Mutating an antibody against an HTH cro/C1-type protein

The target is an HTH cro/C1-type domain-containing protein from Enterobacterales: MKGIPHAKVRAKLLSDPLSLLAYEEAHREAELALMLQNIREKAGITRTEIALRMGVTPPVVTRIEQNVIKASIHTLERYASACGSKLDIRAIDL

The starting antibody Fv, numbered sequentially along each chain (H: heavy, L: light, with target residues unprefixed), is: VH: QVQLQESGPGLVKPSETLSLTCTVSGSSLSSLDIHWVRQPPGKGLEGLGVIYSSGGTLYNSALMSRVTISKDNSKSQVSLKMSSLTAADTAVYYCARERVIRGMDVWGQGTTVTVSS VL: DIQMTQSPSSLSASLGDRVTISCSASQGIRNRLNWYQQKPDGTVKLLIYYASNLESGVPSRFSGSGSGTDYTLTISSLQPEDIATYYCQQRYDLPFTFGGGTKLEIK

A model of the two together, with the target as the first chain:
Amino acid sequence: MKGIPHAKVRAKLLSDPLSLLAYEEAHREAELALMLQNIREKAGITRTEIALRMGVTPPVVTRIEQNVIKASIHTLERYASACGSKLDIRAIDL
Amino acid sequence: QVQLQESGPGLVKPSETLSLTCTVSGSSLSSLDIHWVRQPPGKGLEGLGVIYSSGGTLYNSALMSRVTISKDNSKSQVSLKMSSLTAADTAVYYCARERVIRGMDVWGQGTTVTVSS
Amino acid sequence: DIQMTQSPSSLSASLGDRVTISCSASQGIRNRLNWYQQKPDGTVKLLIYYASNLESGVPSRFSGSGSGTDYTLTISSLQPEDIATYYCQQRYDLPFTFGGGTKLEIK
């Protein structure tokens, strides 16, 4: 039985424009989710406390974290503030 | 920069309701988290509750049936009300600004409340 | 609620002495521990936050250390203005609770 080696499958996936776009989008989402996790862990506070400070319920906090790329900048600023952080949003040249 | 000042009656009678005001200056109250803390004579600090910038509140469970914290952002005032006073409620009452990481980094000077017949 | 135990309850020391005050939590609090100073006139200020970070304007003779359940405030060389009562506070779980305090006097 002949199969395509894993390295060749990965290279082919990354050379496809639509597959590369999907990969980059997932990576950006993971970076933003990690940022939220890091500021929560640095503050040493629970999702329940974040919810109280934001004026929402704990399920709303969980939903923000699980779907971070769809959160508004305003929502992310409120989350960061509840963790004692401030967002610094920059555009960089490519 | 942020300054807090407590005000209210110094002497109140048992069974009455205590009303204290914390006046905030140097920053907008709408962005601040404010705690009430008391200290009975010769004893330690006891947290009474907090009102967050969102307007959400959390109270000391031993006192939550008697304590209400509210605010008026337009007047820069946070209120503490405590009902059914007894002599055990005699204390110095503080308000304090909290920041999430720093904690209670700005305190008022405190106001003395004596509960006596 | 997390119980905070300070020791000693009072302490008398000489100028220039190294002073150590202990604070123990009823469970691990992951360094979410603050130290406050209350002067004799009743004014209160933050000294140390997150177990070991010195608040702005606090003299460098103050330091904090510890982890888990056991935390320490140290004054490396006691000065006259350090006459105060010192309180720890855990900020790991609501409600945030204070220790019973340590009254520091100078001989």

All structures and outcomes here are computed, not measured.

1. Should mutating H:Asp33 to Thr, H:Val100 to Tyr and L:Arg91 to His be avoided? H:Asp33 forms a salt bridge with target Arg53, L:Arg91 lies near that same positive charge, and H:Val100 packs against Ile45, Arg53, Cys83 and Gly84. Yes, predicted binding drops sharply. No reliable pose emerges, and the starting antibody remains the parent sequence. Losing the bridge or crowding the valine's site could be responsible.

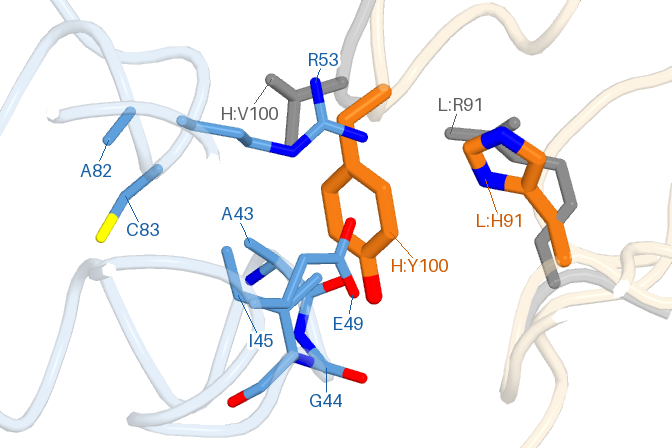
H:Val100 to Tyr and L:Arg91 to His are overlaid on the parent's pose near Ile45, Glu49 and Arg53, with old side chains gray, new ones orange and target residues blue. Throughout, dashed lines are the polar contacts of just the one model drawn; some don't hold up in repeat predictions, and the text doesn't count them.

2. Is a design with H:Ser54 to Gln, H:Ile101 to Val and L:Tyr92 to Phe worth synthesizing, judging by its predicted binding? The serine hydrogen-bonds to the Leu52 backbone, the isoleucine rests on Ala43, and the tyrosine has no steady contact. No, it is predicted to bind far worse. Its placement is uncertain, perhaps because glutamine is too long to replace serine's short backbone bond.

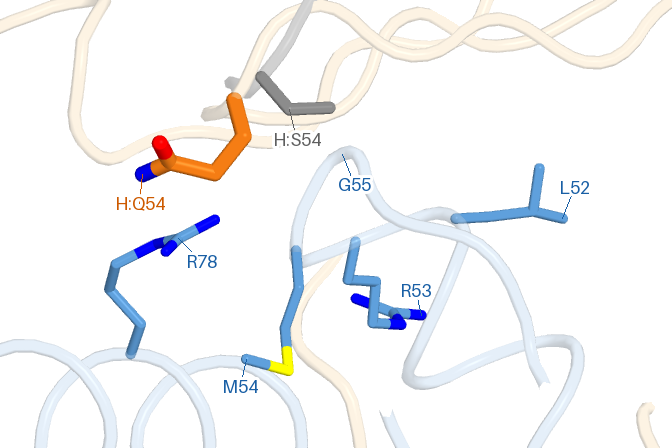
H:Ser54 to Gln is shown beside Leu52, Arg53 and Met54.

3. Do H:Ser54 to Thr, L:Arg32 to Lys and L:Tyr50 to His improve or worsen predicted binding? H:Ser54 bonds to the Leu52 backbone, L:Arg32 bonds to the Ala43 backbone and packs on Gly44, and L:Tyr50 grazes Glu41 through Gly44. They worsen it greatly in the model, leaving no convincing pose. Threonine keeps the hydroxyl and lysine the charge, so exact shape may matter.

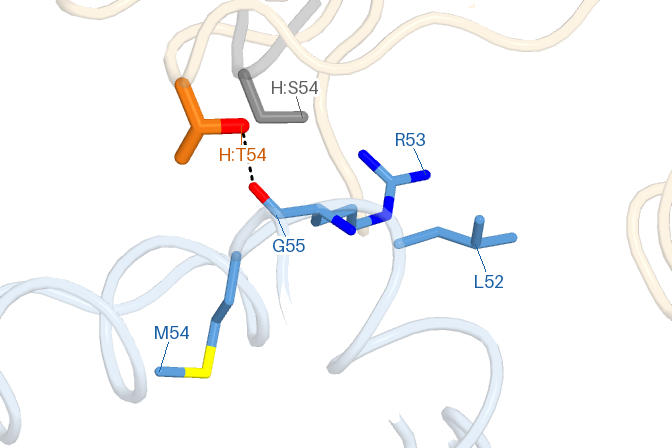
H:Ser54 to Thr is shown with Leu52, Arg53 and Met54.

4. Is a design with H:Tyr52 to Phe and L:Phe96 to Arg an improvement over the parent sequence? H:Tyr52 packs on Leu52 and Arg53, while L:Phe96 only brushes Glu49 and Arg53. No, it is predicted to be on par, so the parent stays. H:Phe52 keeps the packing, suggesting the hydroxyl is dispensable. L:Arg96 bridges to Glu49, but it also nears Arg53, and H:Ile101 loses its packing on Ala43, which may cancel the gain.

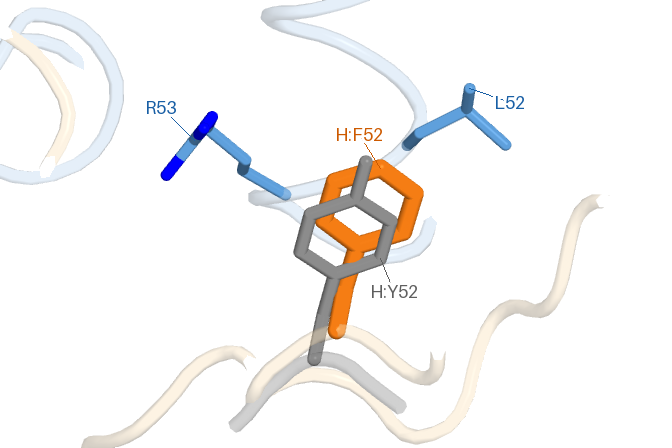
H:Tyr52 to Phe is shown against Leu52 and Arg53.

5. Should mutating H:Tyr52 to Thr, L:Arg32 to Met and L:Phe96 to Val be avoided? These residues respectively pack on Leu52 and Arg53, hold Ala43 and Gly44, and skim Glu49 and Arg53. Yes, expected binding falls steeply, and the complex cannot be placed reliably. Threonine lacks the ring's broad surface and methionine cannot donate arginine's hydrogen bond, so either may contribute.

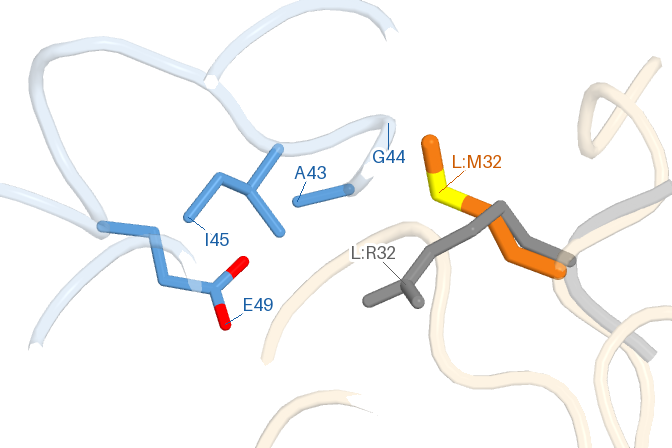
L:Arg32 to Met is overlaid on the parent's pose near Ala43 and Gly44.

6. Would H:Glu98 to Gln with H:Val100 to Ile be worth making? The glutamate bridges to Arg53 despite lying near the negative Glu49, and the valine nestles among Ile45, Arg53, Cys83 and Gly84. No, it is expected to bind much more weakly. No dependable pose is found. Removing the charge may cost more than relieving the repulsion saves, or isoleucine may be too large.

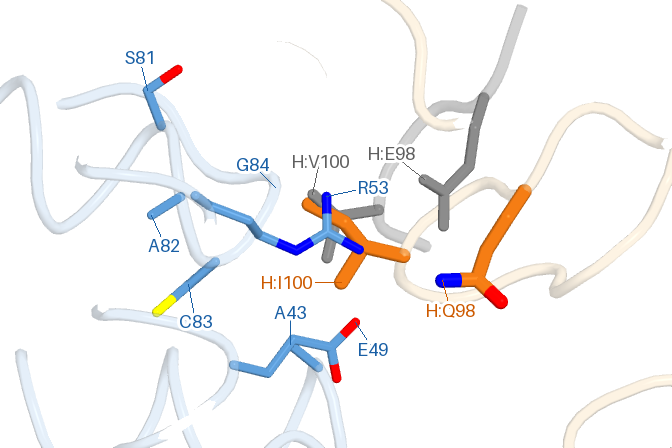
H:Val100 to Ile and H:Glu98 to Gln are shown near Glu49, Arg53 and Cys83.

7. Can you tell whether H:Ser54 to Gln, H:Glu98 to Asp and L:Arg32 to Thr help or hurt? The original side chains reach the Leu52 backbone, the Arg53 charge and the Ala43 backbone, respectively. The mutations hurt badly in the prediction, which settles on no clear pose. Aspartate keeps the charge with less reach, but with all these polar contacts altered together, the cause is unresolved.

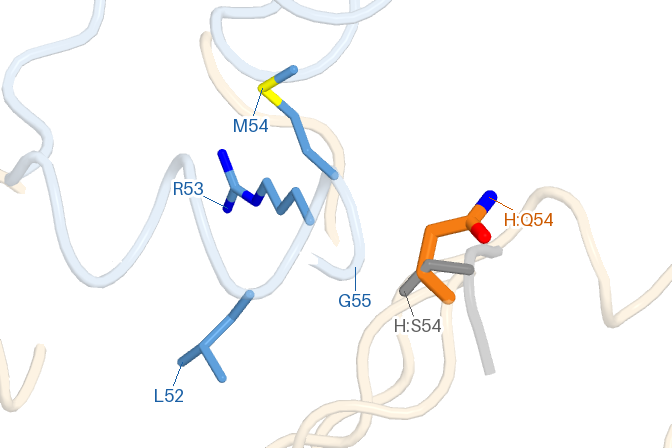
H:Ser54 to Gln is drawn with Leu52, Arg53 and Gly55.

8. Does a design with H:Asp33 to Gly, L:Arg32 to Thr and L:Tyr92 to Thr improve on the parent sequence? H:Asp33 pairs with Arg53, L:Arg32 holds Ala43 and Gly44, and L:Tyr92 has no lasting contact. No, it is a large predicted step backward, without a trustworthy pose. Glycine cannot form the salt bridge, and threonine probably falls short of the target backbone.

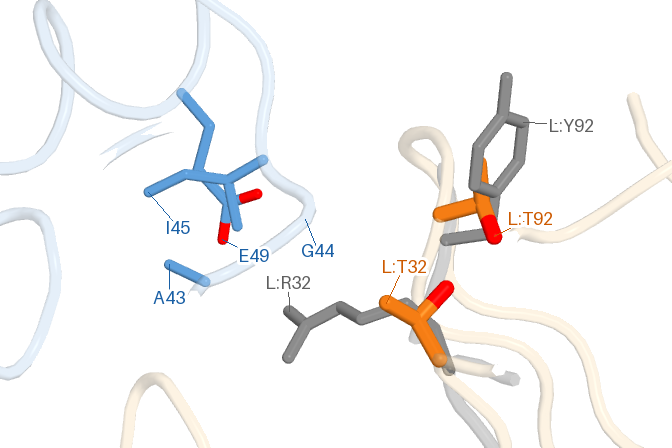
L:Arg32 to Thr and L:Tyr92 to Thr are shown near Ala43, Gly44 and Glu49.

9. Should mutating H:Arg102 to Ser, L:Tyr50 to Trp and L:Phe96 to Lys be avoided? H:Arg102 has no steady contact, L:Tyr50 grazes Glu41 through Gly44, and L:Phe96 brushes Glu49 and Arg53. No, predicted binding rises, and this becomes the parent sequence. L:Trp50 packs on Gly44, whose lack of a side chain plausibly suits a broad ring. L:Lys96 bridges to Glu49 while lying near Arg53, and H:Ser102 makes no steady contact. Arginine formed the same bridge in design 4 without a net gain, so the bridge may not be the whole explanation.

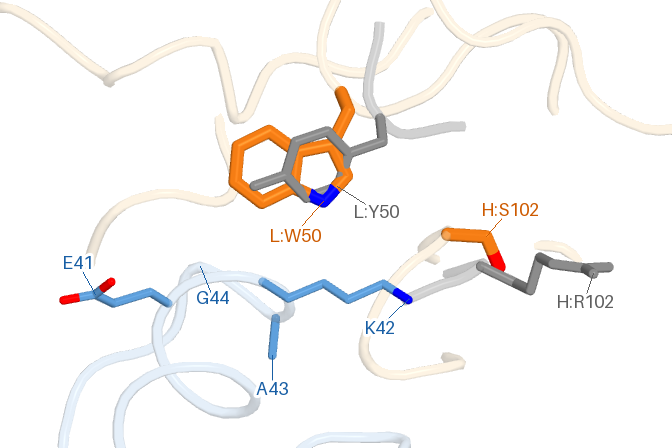
L:Tyr50 to Trp and H:Arg102 to Ser are shown with Glu41 through Gly44.

10. Is a design with H:Ser53 to Arg, H:Ile101 to Arg and L:Leu94 to Tyr worth synthesizing? H:Ser53 just touches target Arg53, H:Ile101 now only skims Ala43, Cys83 and Gly84, and L:Leu94 packs on Glu49. Probably not; predicted binding looks unchanged, and the parent stays. H:Arg53 bonds to Ser81 and packs against the like-charged target Arg53. H:Arg101 bonds to Ser85 and packs on Lys42, Ala43 and Gly84. However, L:Tyr94 loses Glu49 and L:Arg32 loses its bond to Ala43, so gains and losses may balance.

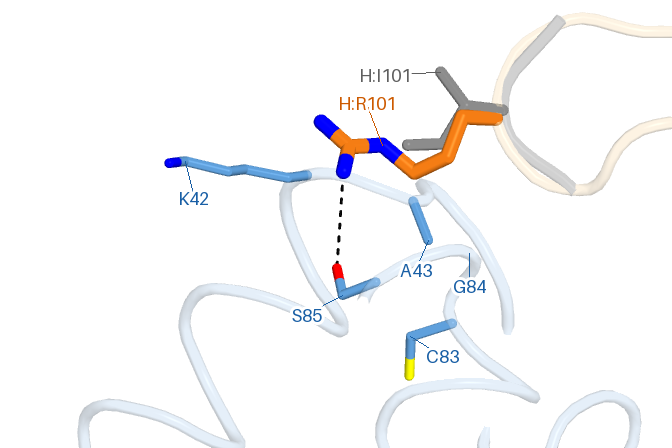
H:Ile101 to Arg is shown among Lys42, Ala43, Gly84 and Ser85.

11. Do H:Gly56 to Asn and L:Asn31 to Gly improve or worsen modelled binding? Neither original residue touches the target consistently. The mutations improve predicted binding, and both are carried forward. H:Asn56 packs on Leu52 and hydrogen-bonds to its backbone, while L:Gly31 makes no steady contact. A short amide suits an accessible backbone group and is the likelier cause, though it is not tested alone.

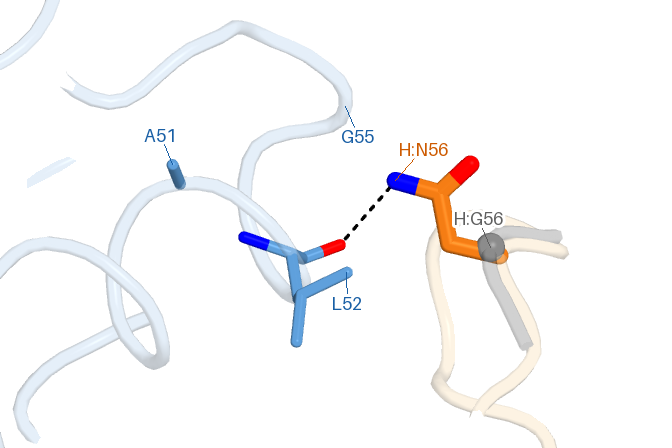
H:Gly56 to Asn is shown beside Ala51, Leu52 and Gly55.

12. Is a design with H:Tyr52 to Phe and L:Arg32 to Leu better than the parent sequence? The tyrosine packs on Leu52 and Arg53, and the arginine now bonds to the backbone of both Ala43 and Gly44. No, it is a predicted step backward. The pose shifts, H:Phe52 keeps its packing, and L:Leu32 rests on Gly44 without hydrogen bonds. Since H:Phe52 appeared tolerated in design 4, those lost bonds are the main suspect.

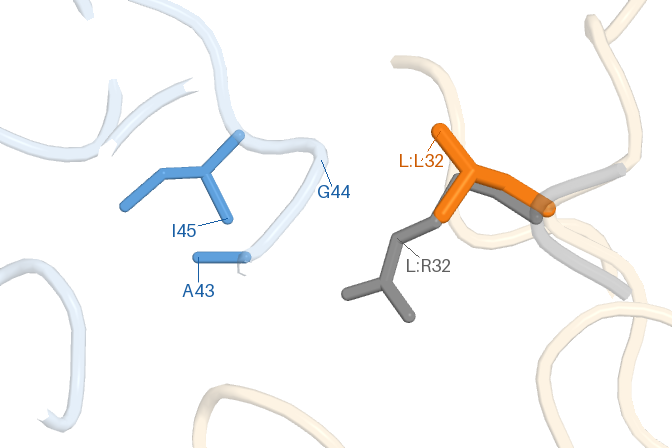
L:Arg32 to Leu is shown beside Ala43, Gly44 and Ile45.

13. Should mutating H:Ser53 to Asn, H:Ser54 to Glu and H:Val100 to Phe be avoided? H:Ser53 grazes target Arg53, H:Ser54 bonds to the Leu52 backbone, and H:Val100 sits against Ile45, Arg53, Cys83 and Gly84. Yes, modelled binding plunges, and the pose is unresolved. Glutamate cannot ordinarily donate a hydrogen bond as serine does, and phenylalanine may overfill the valine's site.

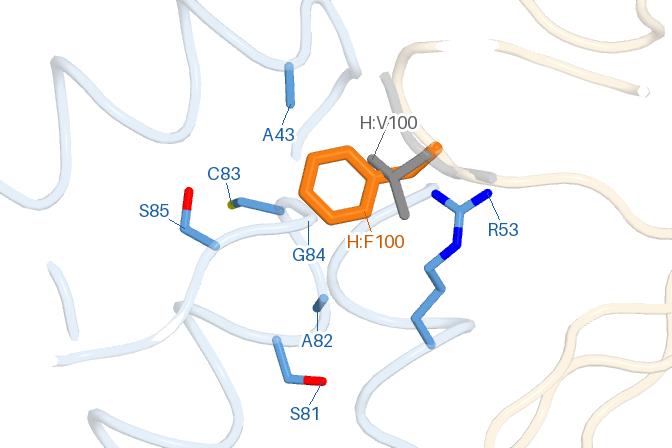
H:Val100 to Phe is overlaid on the parent's pose near Arg53, Cys83 and Gly84.

14. Would a design with L:Arg30 to Ile, L:Tyr92 to Pro and L:Pro95 to Met be worth making? Only the tyrosine reaches the target, lightly touching Gly44 and Thr46. Yes, it is predicted to bind better, and it becomes the parent sequence. Of the new residues, only L:Pro92 even brushes the target, at Glu49. Elsewhere, H:Ser54 now bonds to the Arg53 backbone and packs on Met54, H:Asn56 moves its packing from Leu52 to Gly55, and H:Glu98 no longer lies close to Glu49. Direct contacts do not explain the gain; relocating a proline may reshape the loop and reseat the antibody.

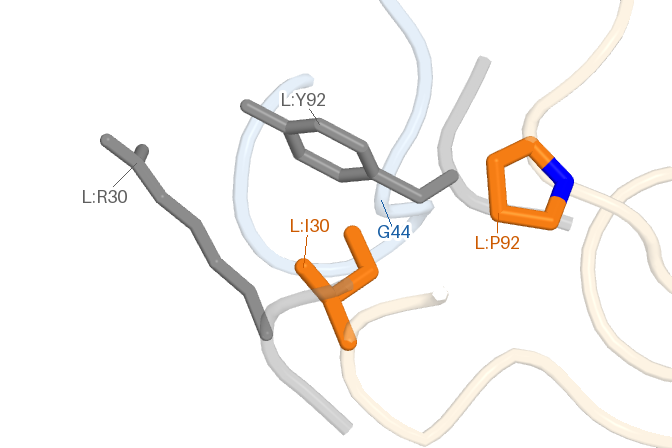
L:Tyr92 to Pro and L:Arg30 to Ile are shown with Gly44.

15. Can you tell whether H:Asn56 to Leu and H:Leu58 to Phe help or hurt? The asparagine bonds to the Leu52 backbone and packs on Gly55, while H:Leu58 packs on Leu52. The mutations weaken predicted binding and are dropped. H:Leu56 packs on Leu52 and Gly55 without the hydrogen bond, and H:Phe58 hardly reaches Leu52. H:Ser54 also returns to its earlier contact, and H:Glu98 nears Glu49 again. Added hydrophobic bulk seems a poor substitute for the polar bond.

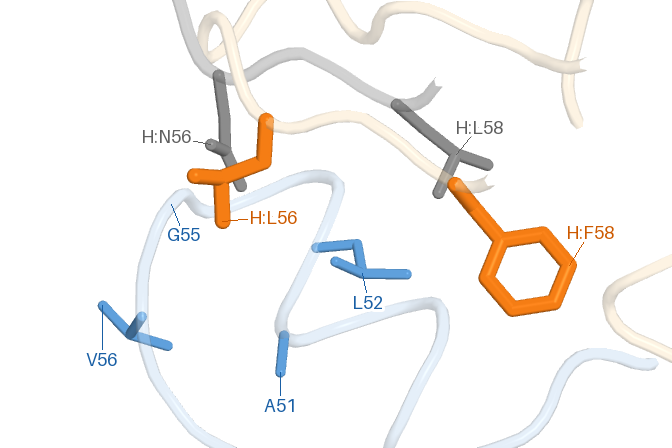
H:Asn56 to Leu and H:Leu58 to Phe are shown near Leu52 and Gly55.

16. Does a design with H:Ser54 to Gly, H:Ile101 to His and L:Leu94 to Met improve on the parent sequence? The serine holds the Arg53 backbone and Met54, the isoleucine packs on Lys42 and Ala43, and the leucine covers Thr48, Glu49 and Leu52. No, it is a large predicted step backward. L:Met94 keeps the packing, and H:His101 even adds backbone bonds to Cys83 and Gly84. But H:Gly54 loses steady contact, H:Asn56 leaves Gly55, and L:Arg32 loses its bond to Gly44. These losses apparently outweigh the additions.

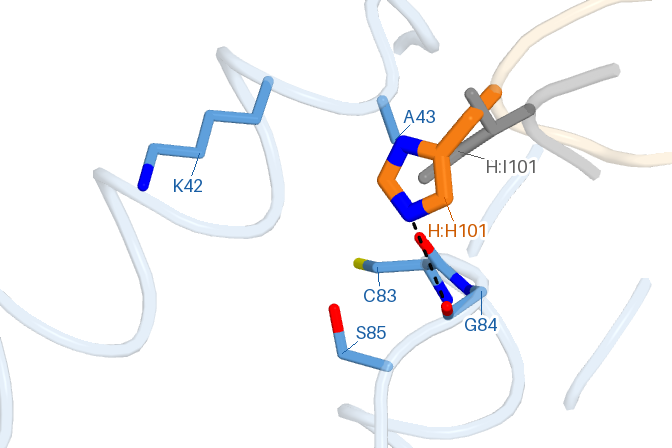
H:Ile101 to His is shown among Lys42, Ala43, Cys83 and Gly84.

17. Should mutating H:Tyr52 to Lys, H:Leu58 to Gly and H:Ile101 to Tyr be avoided? H:Tyr52 packs on Leu52 and Arg53, H:Leu58 on Leu52, and H:Ile101 on Lys42 and Ala43. Yes, predicted binding drops heavily, with no credible pose. The mutations probably strip packing from Leu52 while placing a positive charge beside Arg53.

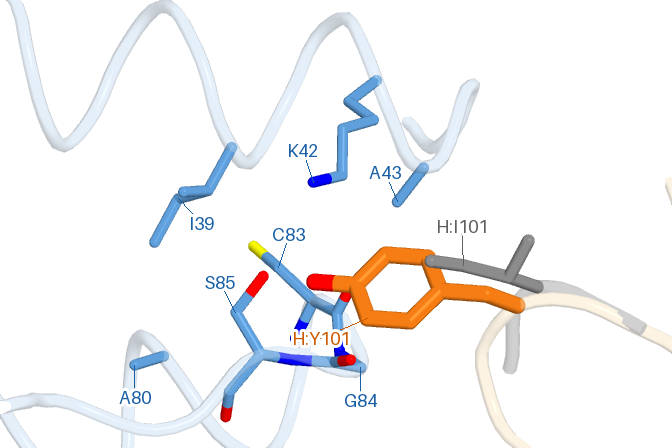
H:Ile101 to Tyr is overlaid on the parent's pose near Lys42, Ala43 and Gly84.

The best design overall is design 14, which also carries the mutations of designs 9 and 11. It is predicted to bind far better than the starting antibody, with a moderately confident interface.

Its sequence is: VH: QVQLQESGPGLVKPSETLSLTCTVSGSSLSSLDIHWVRQPPGKGLEGLGVIYSSGNTLYNSALMSRVTISKDNSKSQVSLKMSSLTAADTAVYYCARERVISGMDVWGQGTTVTVSS VL: DIQMTQSPSSLSASLGDRVTISCSASQGIIGRLNWYQQKPDGTVKLLIYWASNLESGVPSRFSGSGSGTDYTLTISSLQPEDIATYYCQQRPDLMKTFGGGTKLEIK

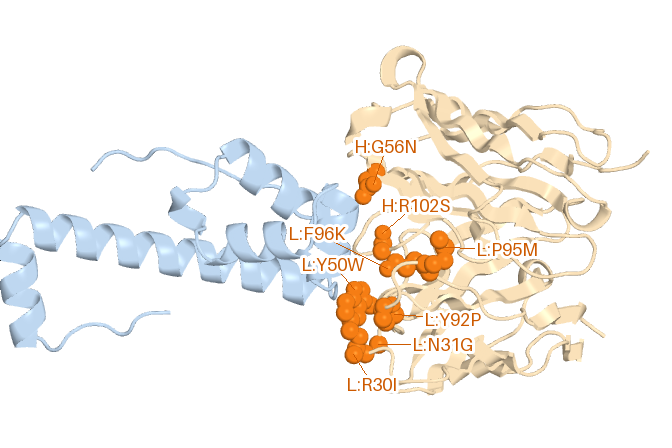
The final complex shows the target in pale blue, the binder in pale orange and the mutated side chains as orange spheres.

The predictions favor surrounding target Arg53 with acidic side chains at H:33 and H:98, an aromatic ring at H:52 and a compact valine at H:100. Along Leu52 through Gly55, they favor small hydrogen-bond donors, H:Ser54 and H:Asn56, with H:Leu58 packing alongside. The stretch from Lys42 to Gly44 suits L:Arg32 for backbone bonding and L:Trp50 and H:Ile101 for packing. Glu49 suits a positive partner, L:Lys96, with aliphatic L:Leu94 nearby. Changes to loop residues with little direct contact can also help.

The predictions discourage removing the acids, enlarging H:Val100, losing the ring at H:52, and replacing H:Ser54, H:Asn56 or L:Arg32. Because every design combines mutations, these preferences are inferences. Throughout, the predictions favor preserving the existing salt bridges and backbone bonds over trading them for new contacts.